# Antibody variants against an IrrE N-terminal-like domain

The target is an IrrE N-terminal-like domain-containing protein.

Target sequence: MKFKNAKGEKFDIEFRKPNKRFFGEDCDGYCTAKRVVINPDRTDQTQLNTIIHEVAHAFFWDKKEYEIKRYADTMSRLLYNELKWRKSIDKSKEK

Starting Fv, with heavy (HC) and light (LC) chains each numbered sequentially: VH: QVQLKESGPGLVQPSQTLSLTCTVSGFDLEYYGVNWVRQATGRGLEWMGGVNRDGIKAYNSALKSRLTITRDTSKSQVFLKMHSLQSEDTATYYCARGRGYSSHTINAMDAWGQGTTVTVSS VL: DIQMTQSPASLSASLGETVTIECRASEDIDDFLAWYQQKPGKSPQLLIYNADVLGTGVPSRFSGSGSGTQYSLKINSLQSEDVASYFCQHAVGIHQTFGGGTKLELK

Predicted starting complex, target first:
């Protein structure tokens, strides 16, 4: 999955467990200069929050962590809790 | 404008403690990490340690027992103390800004100070 | 600790040539690799981070490539101002290490 920030810089979004040697066991995700990594071993609500959080870092690199966190917490609450947005389930993979 | 400047004594005696200050401007230590790197004359670069934007420290394992890095974000300063100096600690010492990931690690150094030369006389 | 092995230790090349410098990590570093240029008497400057992302203001004749344990810095169309030492660095975690450096000279 790919996106560009406001400067047109390209990013990949990858769903994989962060390397625990570098990030430890409790990392939900991170953002680098070229990718956003989202830990898939989290709830859908946590993954939504983390996606918003790390993509916001890709757009607003020099904002403080608390500003990004408040933005992500607000957006995930509005989308997940208030508007009931949910991840689509691929029914072809159910058994 | 992003600037880093190292300051401290140029000459130190063996077994003494080195104290260096990195004064930064044009950026906030709460957004960027700072690393210390040294280079003996005609030699390669050695990462000594650093402090990330959350205040988490990391040290080169070979230096960890005698090295302390601290910071004062309100003064825009990062400090290095290194005990038990020897002649092989003679080098140019740099501080450098880390270009961050979202908060977890010290990163590639996208701005460097001019360096300060420290000589450990025997 | 992750060890960074850089090769060659030195090289000579002519203006306009393409040169490649190699960097090998002792384990997978997940593209957390940077390249630096240090001109004589100057501080190092960032060229490339995350293996292949150019730093701000870096000429496009510089490029990075690789993954896992093997990485390369390429200089197309060598210029006289490219005479410098080049260093790779493992750029994440608590075990940050520079390669031994490559000194580039003109023939």
């Amino acid at each position: 999955m790919k996106f560009k920030n406001a400067k047109g810089e390209k990013f990949d979004i990858e769903f994989r467990k962060p390397n625990k040697r570098f990030f430890g066991e409790d990392c939900d995700g991170y953002c680098t200069a070229k990718r956003v990594v989202i830990n898939p071993d989290r709830t859908d609500q946590t993954q939504l929050n983390t996606i918003i959080h790390e993509v916001a870092h890709a757009f607003f690199w020099d904002k403080k962590e608390y500003e990004i966190k408040r933005y992500a917490d607000t957006m995930s609450r509005l989308l997940y809790n208030e508007l009931k947005w949910r991840k689509s389930i691929d029914k072809s993979k159910e058994k | 404008q992003v600037q880093l400047k190292e300051s401290g004594p140029g000459l130190v005696q063996p077994s003494q403690t080195l104290s260096l200050t990195c004064t930064v401007s044009g950026f906030d230590l709460e957004y960027y990490g700072v690393n210390w790197v040294r280079q003996a004359t005609g030699r390669g670069l050695e990462w000594m340690g650093g402090v990330n934007r959350d205040g988490i420290k990391a040290y080169n394992s070979a230096l960890k027992s005698r090295l302390t890095i601290t910071r004062d974000t309100s003064k825009s300063q990062v400090f290095l103390k290194m005990h038990s100096l020897q002649s092989e600690d003679t080098a140019t010492y740099y501080c450098a800004r880390g270009r961050g990931y979202s908060s977890h690690t010290i990163n590639a150094m996208d701005a460097w100070g001019q360096g300060t030369t420290v000589t450990v006389s025997s | 600790d992750i060890q960074m092995t850089q090769s060659p230790a030195s090289l000579s090349a002519s203006l306009g040539e393409t040169v490649t410098i190699e960097c090998r990590a002792s384990e997978d570093i997940d593209d957390f690799l940077a390249w630096y240029q240090q001109k004589p008497g100057k501080s190092p400057q960032l060229l490339i981070y995350n293996a292949d992302v150019l730093g701000t203001g870096v000429p496009s004749r510089f490029s990075g490539s690789g993954s896992g344990t093997q990485y390369s810095l390429k200089i197309n169309s060598l210029q006289s101002e490219d005479v410098a030492s080049y260093f790779c660095q493992h750029a994440v975690g608590i075990h940050q290490t520079f390669g031994g450096g490559t000194k580039l000279e003109l023939k």

All structures and outcomes here are computed, and the effect of each change is inferred from how a prediction rates the interface, not from measurement.

## The light-chain loops and CDR-H3

Round 1 tests LC E27Y/F32L/D52Q against the starting design, the first reference. LC Glu27 forms a salt bridge with target Arg21, LC Phe32 rests against Phe23, Tyr30 and Thr32, and LC Asp52 pairs with Lys34 (residues without HC or LC are the target's). Predicted binding is essentially unchanged, so the reference stays. LC Tyr27 hydrogen-bonds to Asn19 and meets Phe22, LC Leu32 keeps Phe23 and Thr32, and LC Gln52 only grazes the target. The new contacts may offset the two lost salt bridges.

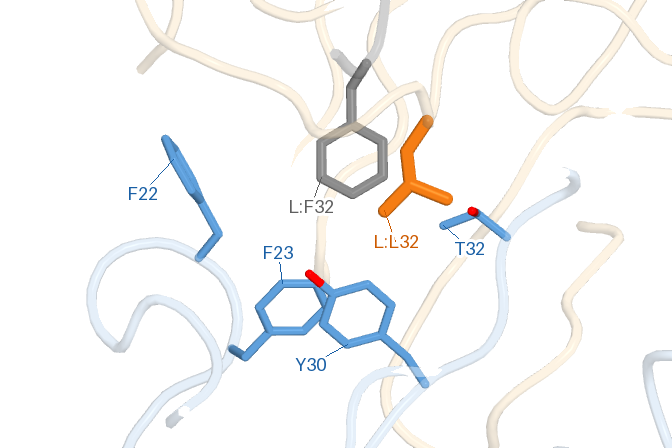
LC F32L beside Phe22, Phe23, Tyr30 and Thr32, with the old side chain gray, the new one orange and target residues blue. Throughout, dashed lines are the polar contacts of just the one model drawn; only those that persist from model to model count as bonds in the text.

Round 2 combines HC Y101R/S102M with LC I29L/N50W. In CDR-H3, HC Tyr101 lies against Thr32 and HC Ser102 brushes Tyr30, Cys31, Glu54 and His57. LC Ile29 skims Phe22, while LC Asn50 contacts Lys34 and makes a backbone hydrogen bond with it. The variant comes out behind in the prediction and is dropped. It has no reliable pose, so crowding by the larger side chains is only a guess.

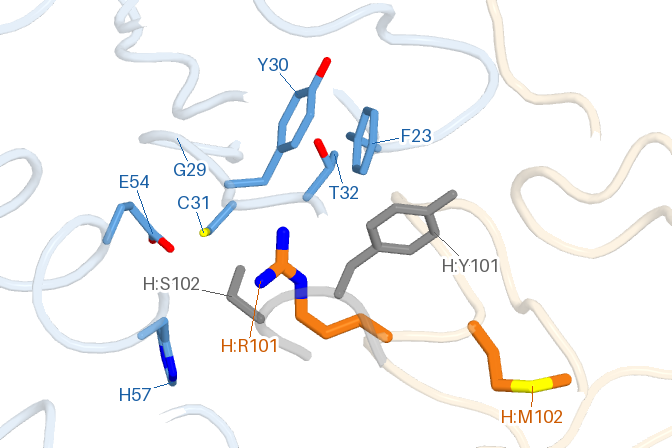
HC Y101R/S102M near Tyr30, Cys31, Thr32, Glu54 and His57, with the variant laid onto the earlier design's pose.

Round 3 makes HC Y31R/T105P and LC D30N. HC Tyr31 leans on Asp62 and Lys64, HC Thr105 lightly touches Phe23, and LC Asp30 bridges Arg16 and Arg35. The calculation strongly disfavors the set, and cannot place it with confidence. Asparagine resembles aspartate in shape but lacks the charge that suits two arginines, though the new arginine or proline could also be responsible.

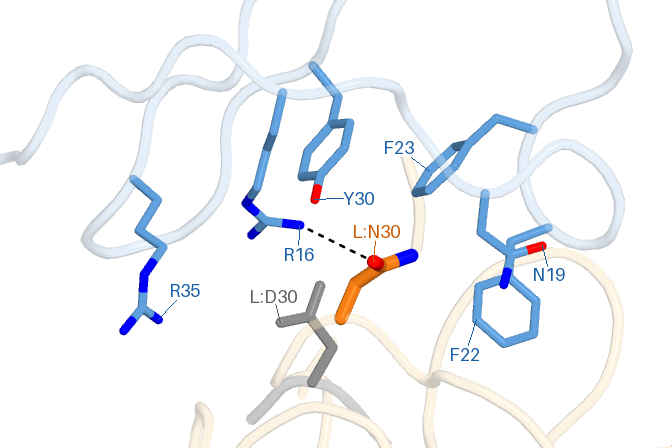
LC D30N with Arg16, Arg35 and neighboring target residues.

Round 4 introduces HC G100K and LC D30V/D31L/A51D. HC Gly100 has no stable contact and LC Ala51 grazes Lys34, while LC Asp30 and LC Asp31 between them pair with Arg16, Lys34 and Arg35. Predicted binding is greatly reduced, and no dependable pose emerges. Putting hydrophobic groups in place of two carboxylates probably leaves this basic patch short of partners.

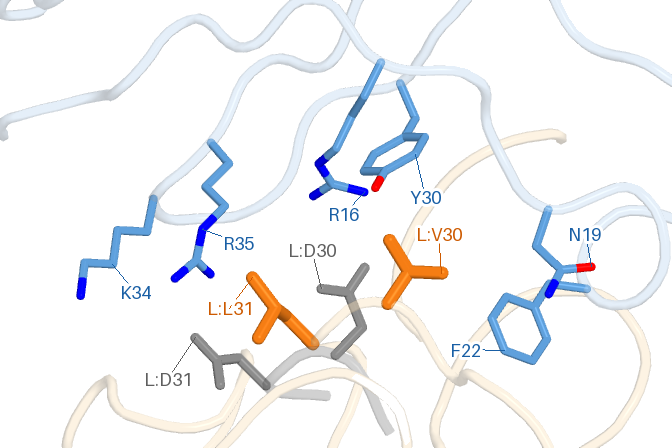
LC D30V/D31L facing Arg16, Lys34 and Arg35.

Round 5 applies HC Y101G and LC D30S/F32L/D52S. It replaces the two rings that touch Thr32, along with the aspartates paired with Arg16, Arg35 and Lys34. The result is inferior by the score, and its placement is uncertain. LC F32L was tolerated in the round 1 combination, so suspicion falls more on the lost charges and the missing tyrosine.

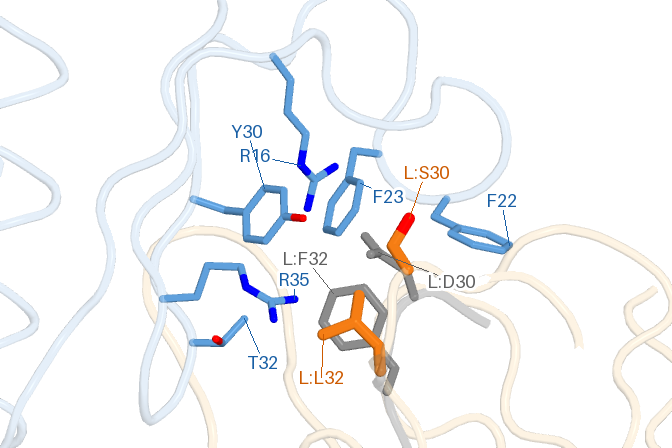
LC F32L/D30S near Arg16, Phe23, Tyr30, Thr32 and Arg35.

Round 6 tries LC Y49N/V92K. The framework residue LC Tyr49 covers Ala33, and LC Val92 in CDR-L3 sits against Phe22. The pair is predicted to weaken binding sharply and is not kept. There is no trustworthy structure to inspect, but both changes make a nonpolar contact more polar, and lysine would bring a positive charge near Arg21.

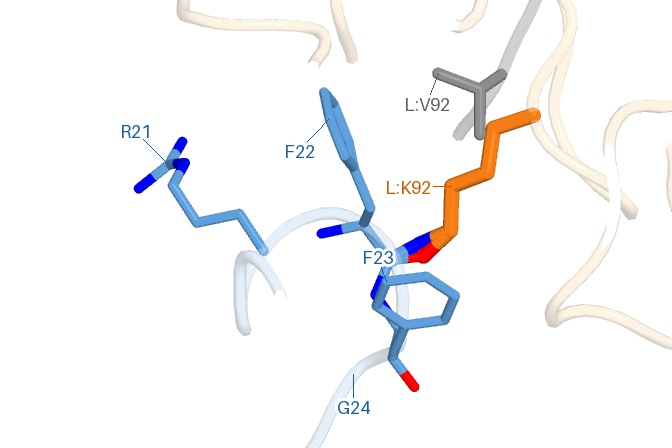
LC V92K beside Arg21, Phe22, Phe23 and Gly24.

## CDR-L2 and the Thr32–Arg35 segment

Round 7 pairs HC S103P with LC N50E. HC Ser103 just reaches Glu65, and LC Asn50 engages only Lys34. The variant comes out far ahead in the prediction and becomes the reference. LC Glu50 keeps the Lys34 contacts, hydrogen-bonds to Thr32 and the Ala33 backbone, and forms a salt bridge with Arg35, which LC Asp31 gives up. HC Pro103 touches His57 and Glu65 only lightly. The longer, charged glutamate is the likelier source of the gain, although proline may help by stiffening CDR-H3.

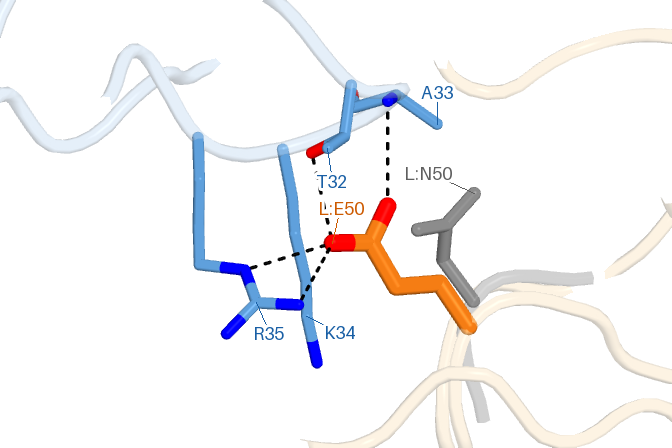
LC N50E alongside Thr32, Ala33, Lys34 and Arg35.

Round 8 makes HC E30D/P103S and LC E50N. This shortens the CDR-H1 acid paired with Lys64 and reverses both round 7 changes, with their contacts along Thr32–Arg35 and near Glu65. The variant is far inferior by the score, so the reference stands. HC Asp30 keeps the salt bridge, whereas LC Asn50 retreats to Lys34 alone and HC Ser103 has no lasting contact. The reversals probably explain the loss, though their shares cannot be separated.

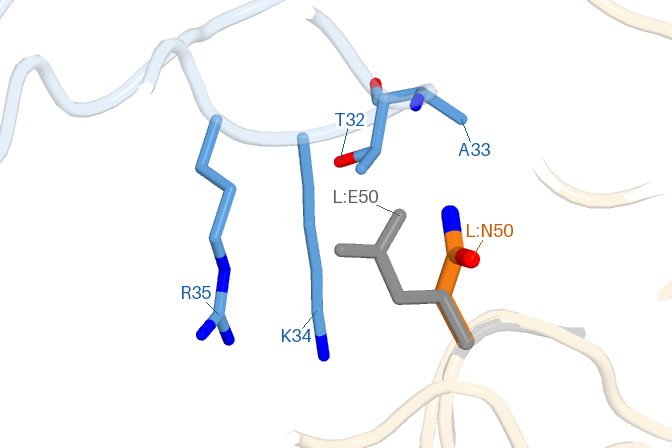
LC E50N with Thr32, Ala33, Lys34 and Arg35.

## The Trp61 loop and the flanks of the site

Round 9 tests HC Y31I and LC V53I/H95L. HC Tyr31 contacts Asp62 and Lys64, LC Val53 touches Lys34, and LC His95 skims Arg21. Predicted binding is improved, and all three changes enter the reference. HC Ile31 meets Trp61 and Asp62, LC Ile53 spans Ala33 and Lys34, and LC Leu95 settles against Phe22. HC Arg99 also gains Trp61, and HC Tyr101 gains Phe11. Better coverage of nonpolar surface is a plausible shared explanation.

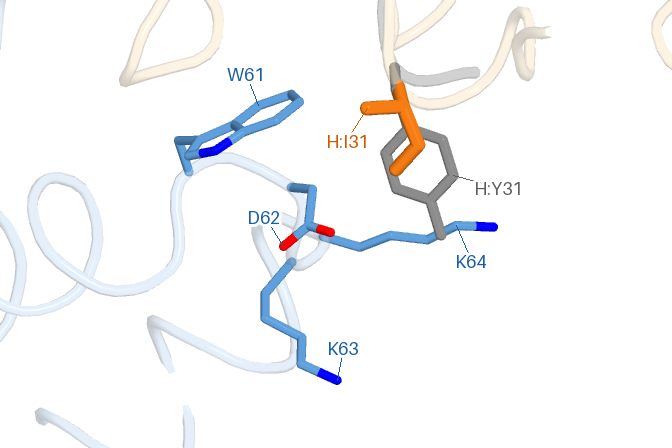
HC Y31I beside Trp61, Asp62, Lys63 and Lys64.

Round 10 combines HC I31Y/R99V with LC E50N/I94V. HC Ile31 and HC Arg99 both touch Trp61, the arginine also lying near the like-charged Lys7. LC Glu50 holds Thr32–Arg35, and LC Ile94 has no regular partner. The set is heavily disfavored by the calculation and discarded. Neither HC replacement reaches Trp61, and LC Asn50 again engages only Lys34. Those losses apparently outweigh any relief of repulsion from Lys7.

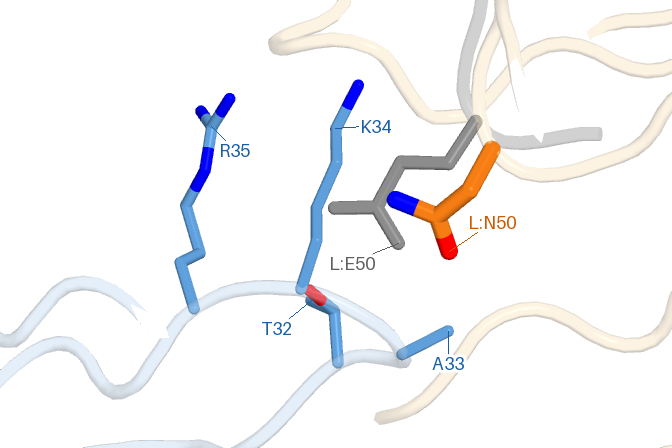
LC E50N against the segment from Thr32 to Arg35.

Round 11 makes HC E30D/G55D. HC Glu30 pairs with Lys64, while HC Gly55 in CDR-H2 makes no consistent contact. The prediction puts the variant about level with the reference, which is retained. HC Asp30 preserves the salt bridge and HC Asp55 finds no partner, suggesting that Lys64 accepts an acid of either length.

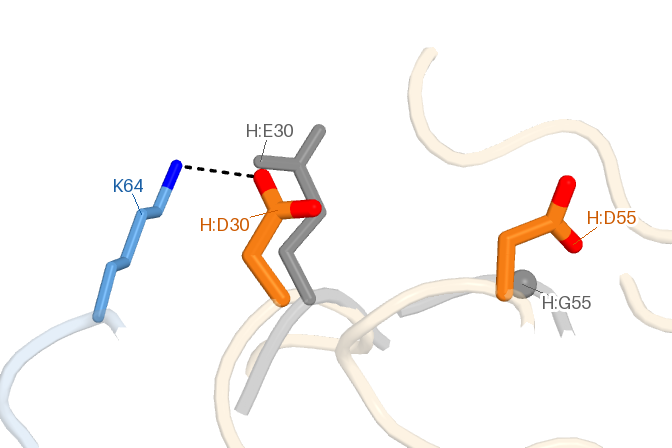
HC E30D/G55D, shown with Lys64.

Round 12 tries HC E30D/G33S, altering the Lys64 partner and a CDR-H1 glycine that does not engage the target. Predicted binding hardly moves, and neither change is adopted. The salt bridge persists and HC Ser33 adds no steady contact, which fits the flat result.

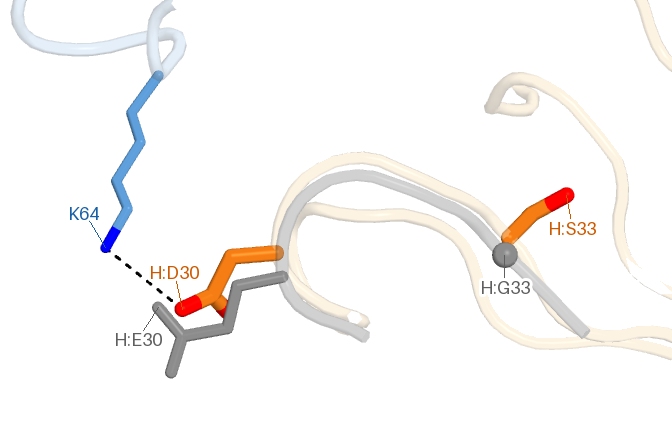
HC E30D/G33S, shown with Lys64.

## CDR-H3 and its neighbors

Round 13 introduces HC R99Q/Y101A/I106V and LC F32V. In this reference, HC Tyr101 nestles among Phe11, Cys31, Thr32, Ala33, Ala58 and Trp61, with a hydrogen bond to Glu9 and a backbone one with His57. HC Arg99 touches Trp61, HC Ile106 has no fixed partner, and LC Phe32 contacts Phe22, Phe23, Tyr30 and Thr32. The variant falls far behind in the prediction. HC Ala101 keeps only Trp61, while HC Gln99 and LC Val32 lose steady contact. HC Val106 picks up Thr32, but that seems little compensation for removing two well-surrounded rings.

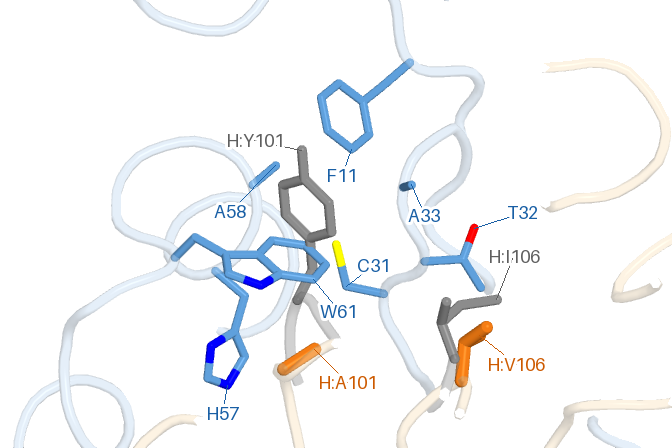
HC Y101A/I106V with Phe11, Cys31, Thr32, Ala33, His57, Ala58 and Trp61.

Round 14 applies HC E30Q and LC E50W, replacing the acid paired with Lys64 and the one anchored along Thr32–Arg35. Predicted binding is much reduced, and the model cannot settle on a pose. Both salt bridges become impossible, and tryptophan probably suits this polar segment poorly, as round 2 also hinted.

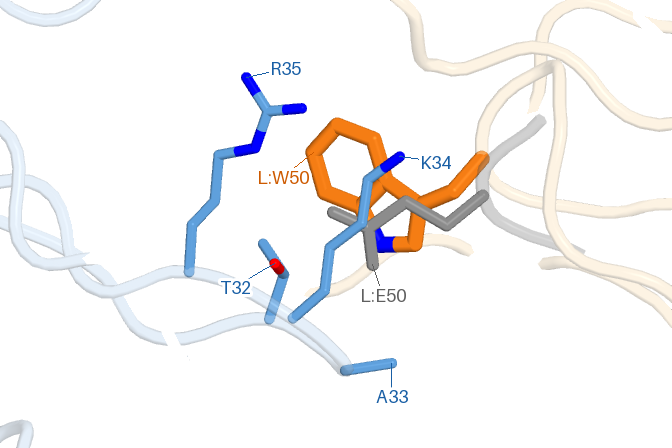
LC E50W next to Thr32, Ala33, Lys34 and Arg35.

Round 15 tests HC S102R/I106V and LC I29F. HC Ser102 hydrogen-bonds to the Cys31 backbone and touches His57, HC Ile106 has no stable contact, and LC Ile29 grazes Phe22. The calculation disfavors the variant, leaving the reference in place. The new contacts look attractive: HC Arg102 bonds to His53 and bridges Glu54 and Glu65, and LC Phe29 rests on Phe22. However, the Cys31 bond goes, HC Arg99 loses Trp61 and HC Tyr101 loses Phe11. Accommodating arginine may displace the loop, costing more than its salt bridges return.

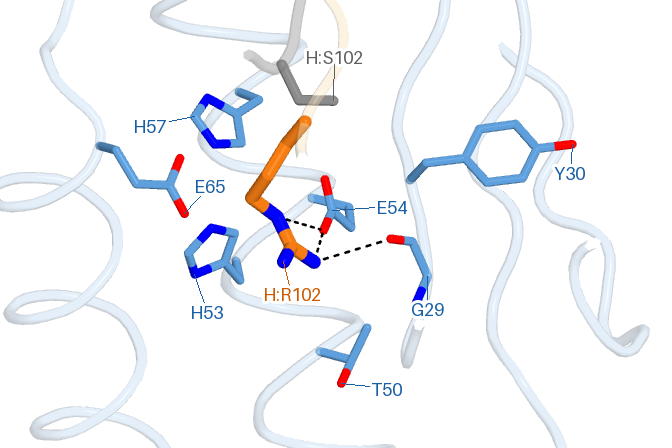
HC S102R among Tyr30, His53, Glu54, His57 and Glu65.

Round 16 makes HC P103F and LC Y49R/D52H/I53T. HC Pro103 lies against Glu65, LC Tyr49 against Ala33 and LC Ile53 against Ala33 and Lys34, while LC Asp52 pairs with Lys34. These changes are predicted to weaken binding and are dropped. HC Phe103 only brushes Phe23, Gly29 and Tyr30, and HC Tyr101 loses Phe11 and its His57 bond. LC Arg49 still meets Ala33, but LC His52 offers Lys34 only a hydrogen bond and LC Thr53 scarcely reaches it. The cost may be spread over both chains.

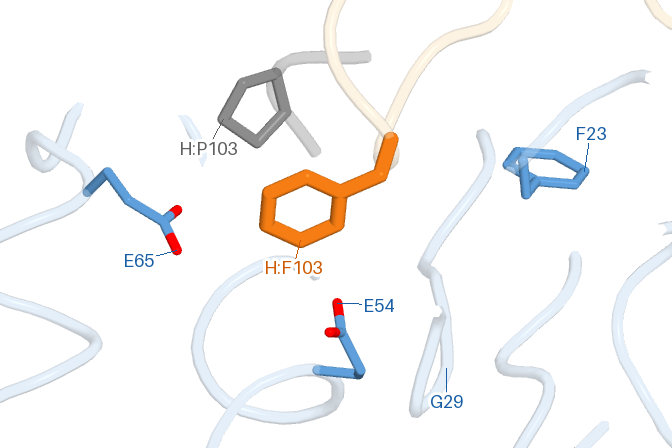
HC P103F near Phe23, Gly29, Glu54 and Glu65, with the old binder laid onto the new pose.

## Lys64 and the edges of the CDR3 loops

Round 17 tries HC E30D/G33S/A108G. Of the three old residues, only HC Glu30 consistently engages the target, at Lys64. The variant is about equal by the score, so the reference is kept. HC Asp30 touches Lys64 without a salt bridge here, the other two positions remain unengaged, and HC Tyr101 gains contact with His57. These shifts seem minor or mutually offsetting.

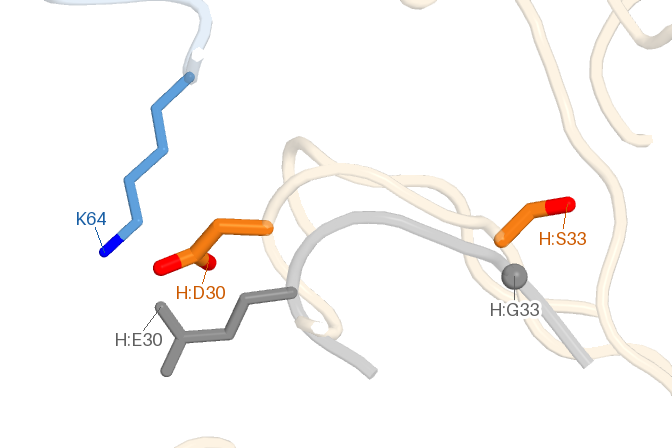
HC E30D/G33S with target residue Lys64.

Round 18 combines HC E30D/M109L with LC G93M/I94T. HC Glu30 pairs with Lys64, while HC Met109, LC Gly93 and LC Ile94 have no steady target contacts. The variant is favored by the calculation and becomes the reference. HC Asp30 keeps the salt bridge, LC Thr94 grazes Phe22, and the other two remain unengaged. Nearby, HC Tyr101 gains His57, while HC Ser102 trades His57 for Tyr30 and a hydrogen bond to Glu54. The changed residues' own contacts do not explain the gain. Since HC E30D accompanied three neutral results, the other changes may act indirectly on loop shape.

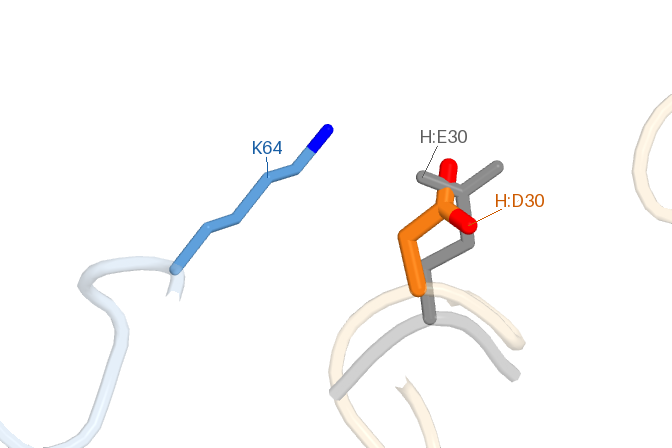
HC E30D opposite Lys64.

## The resulting interface

The round 18 design is the best overall, with a confidently modelled interface and predicted binding far better than the start's. It carries HC E30D/Y31I/S103P/M109L and LC N50E/V53I/G93M/I94T/H95L.

Final sequence: VH: QVQLKESGPGLVQPSQTLSLTCTVSGFDLDIYGVNWVRQATGRGLEWMGGVNRDGIKAYNSALKSRLTITRDTSKSQVFLKMHSLQSEDTATYYCARGRGYSPHTINALDAWGQGTTVTVSS VL: DIQMTQSPASLSASLGETVTIECRASEDIDDFLAWYQQKPGKSPQLLIYEADILGTGVPSRFSGSGSGTQYSLKINSLQSEDVASYFCQHAVMTLQTFGGGTKLELK

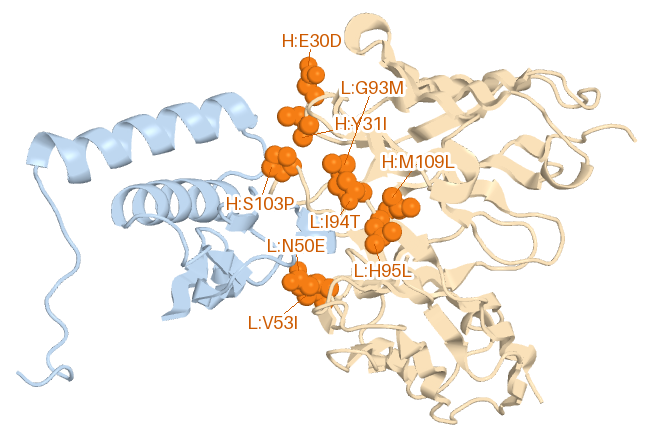
The whole final complex, with the target pale blue, the binder pale orange and side chains that differ from the start as orange spheres.

Because the changes came in groups, preferences at single positions are inferences. The predictions favor acidic side chains facing Arg16, Lys34 and Arg35, above all LC Glu50 and LC Asp30, supported by LC Asp31. LC Glu27 and LC Asp52 appear more replaceable. Opposite Lys64, either acid serves at HC 30.

They also favor hydrophobic cover for the target's nonpolar surfaces. HC Tyr101 fills the site between Phe11, Thr32, His57 and Trp61, with HC Arg99 against Trp61 and HC Ile31 at the adjoining loop. LC Phe32, LC Val92 and LC Leu95 gather around Phe22 and Phe23, and LC Tyr49 and LC Ile53 cover Ala33. Within CDR-H3, the compact HC Ser102 and HC Pro103 are preferred.

The calculations argue against neutralizing LC Asp30, returning LC 50 to asparagine or enlarging it to tryptophan, replacing HC Tyr101, and adding bulk at HC 102 or HC 103. For this target, a new salt bridge appears worthwhile when the surrounding packing survives it.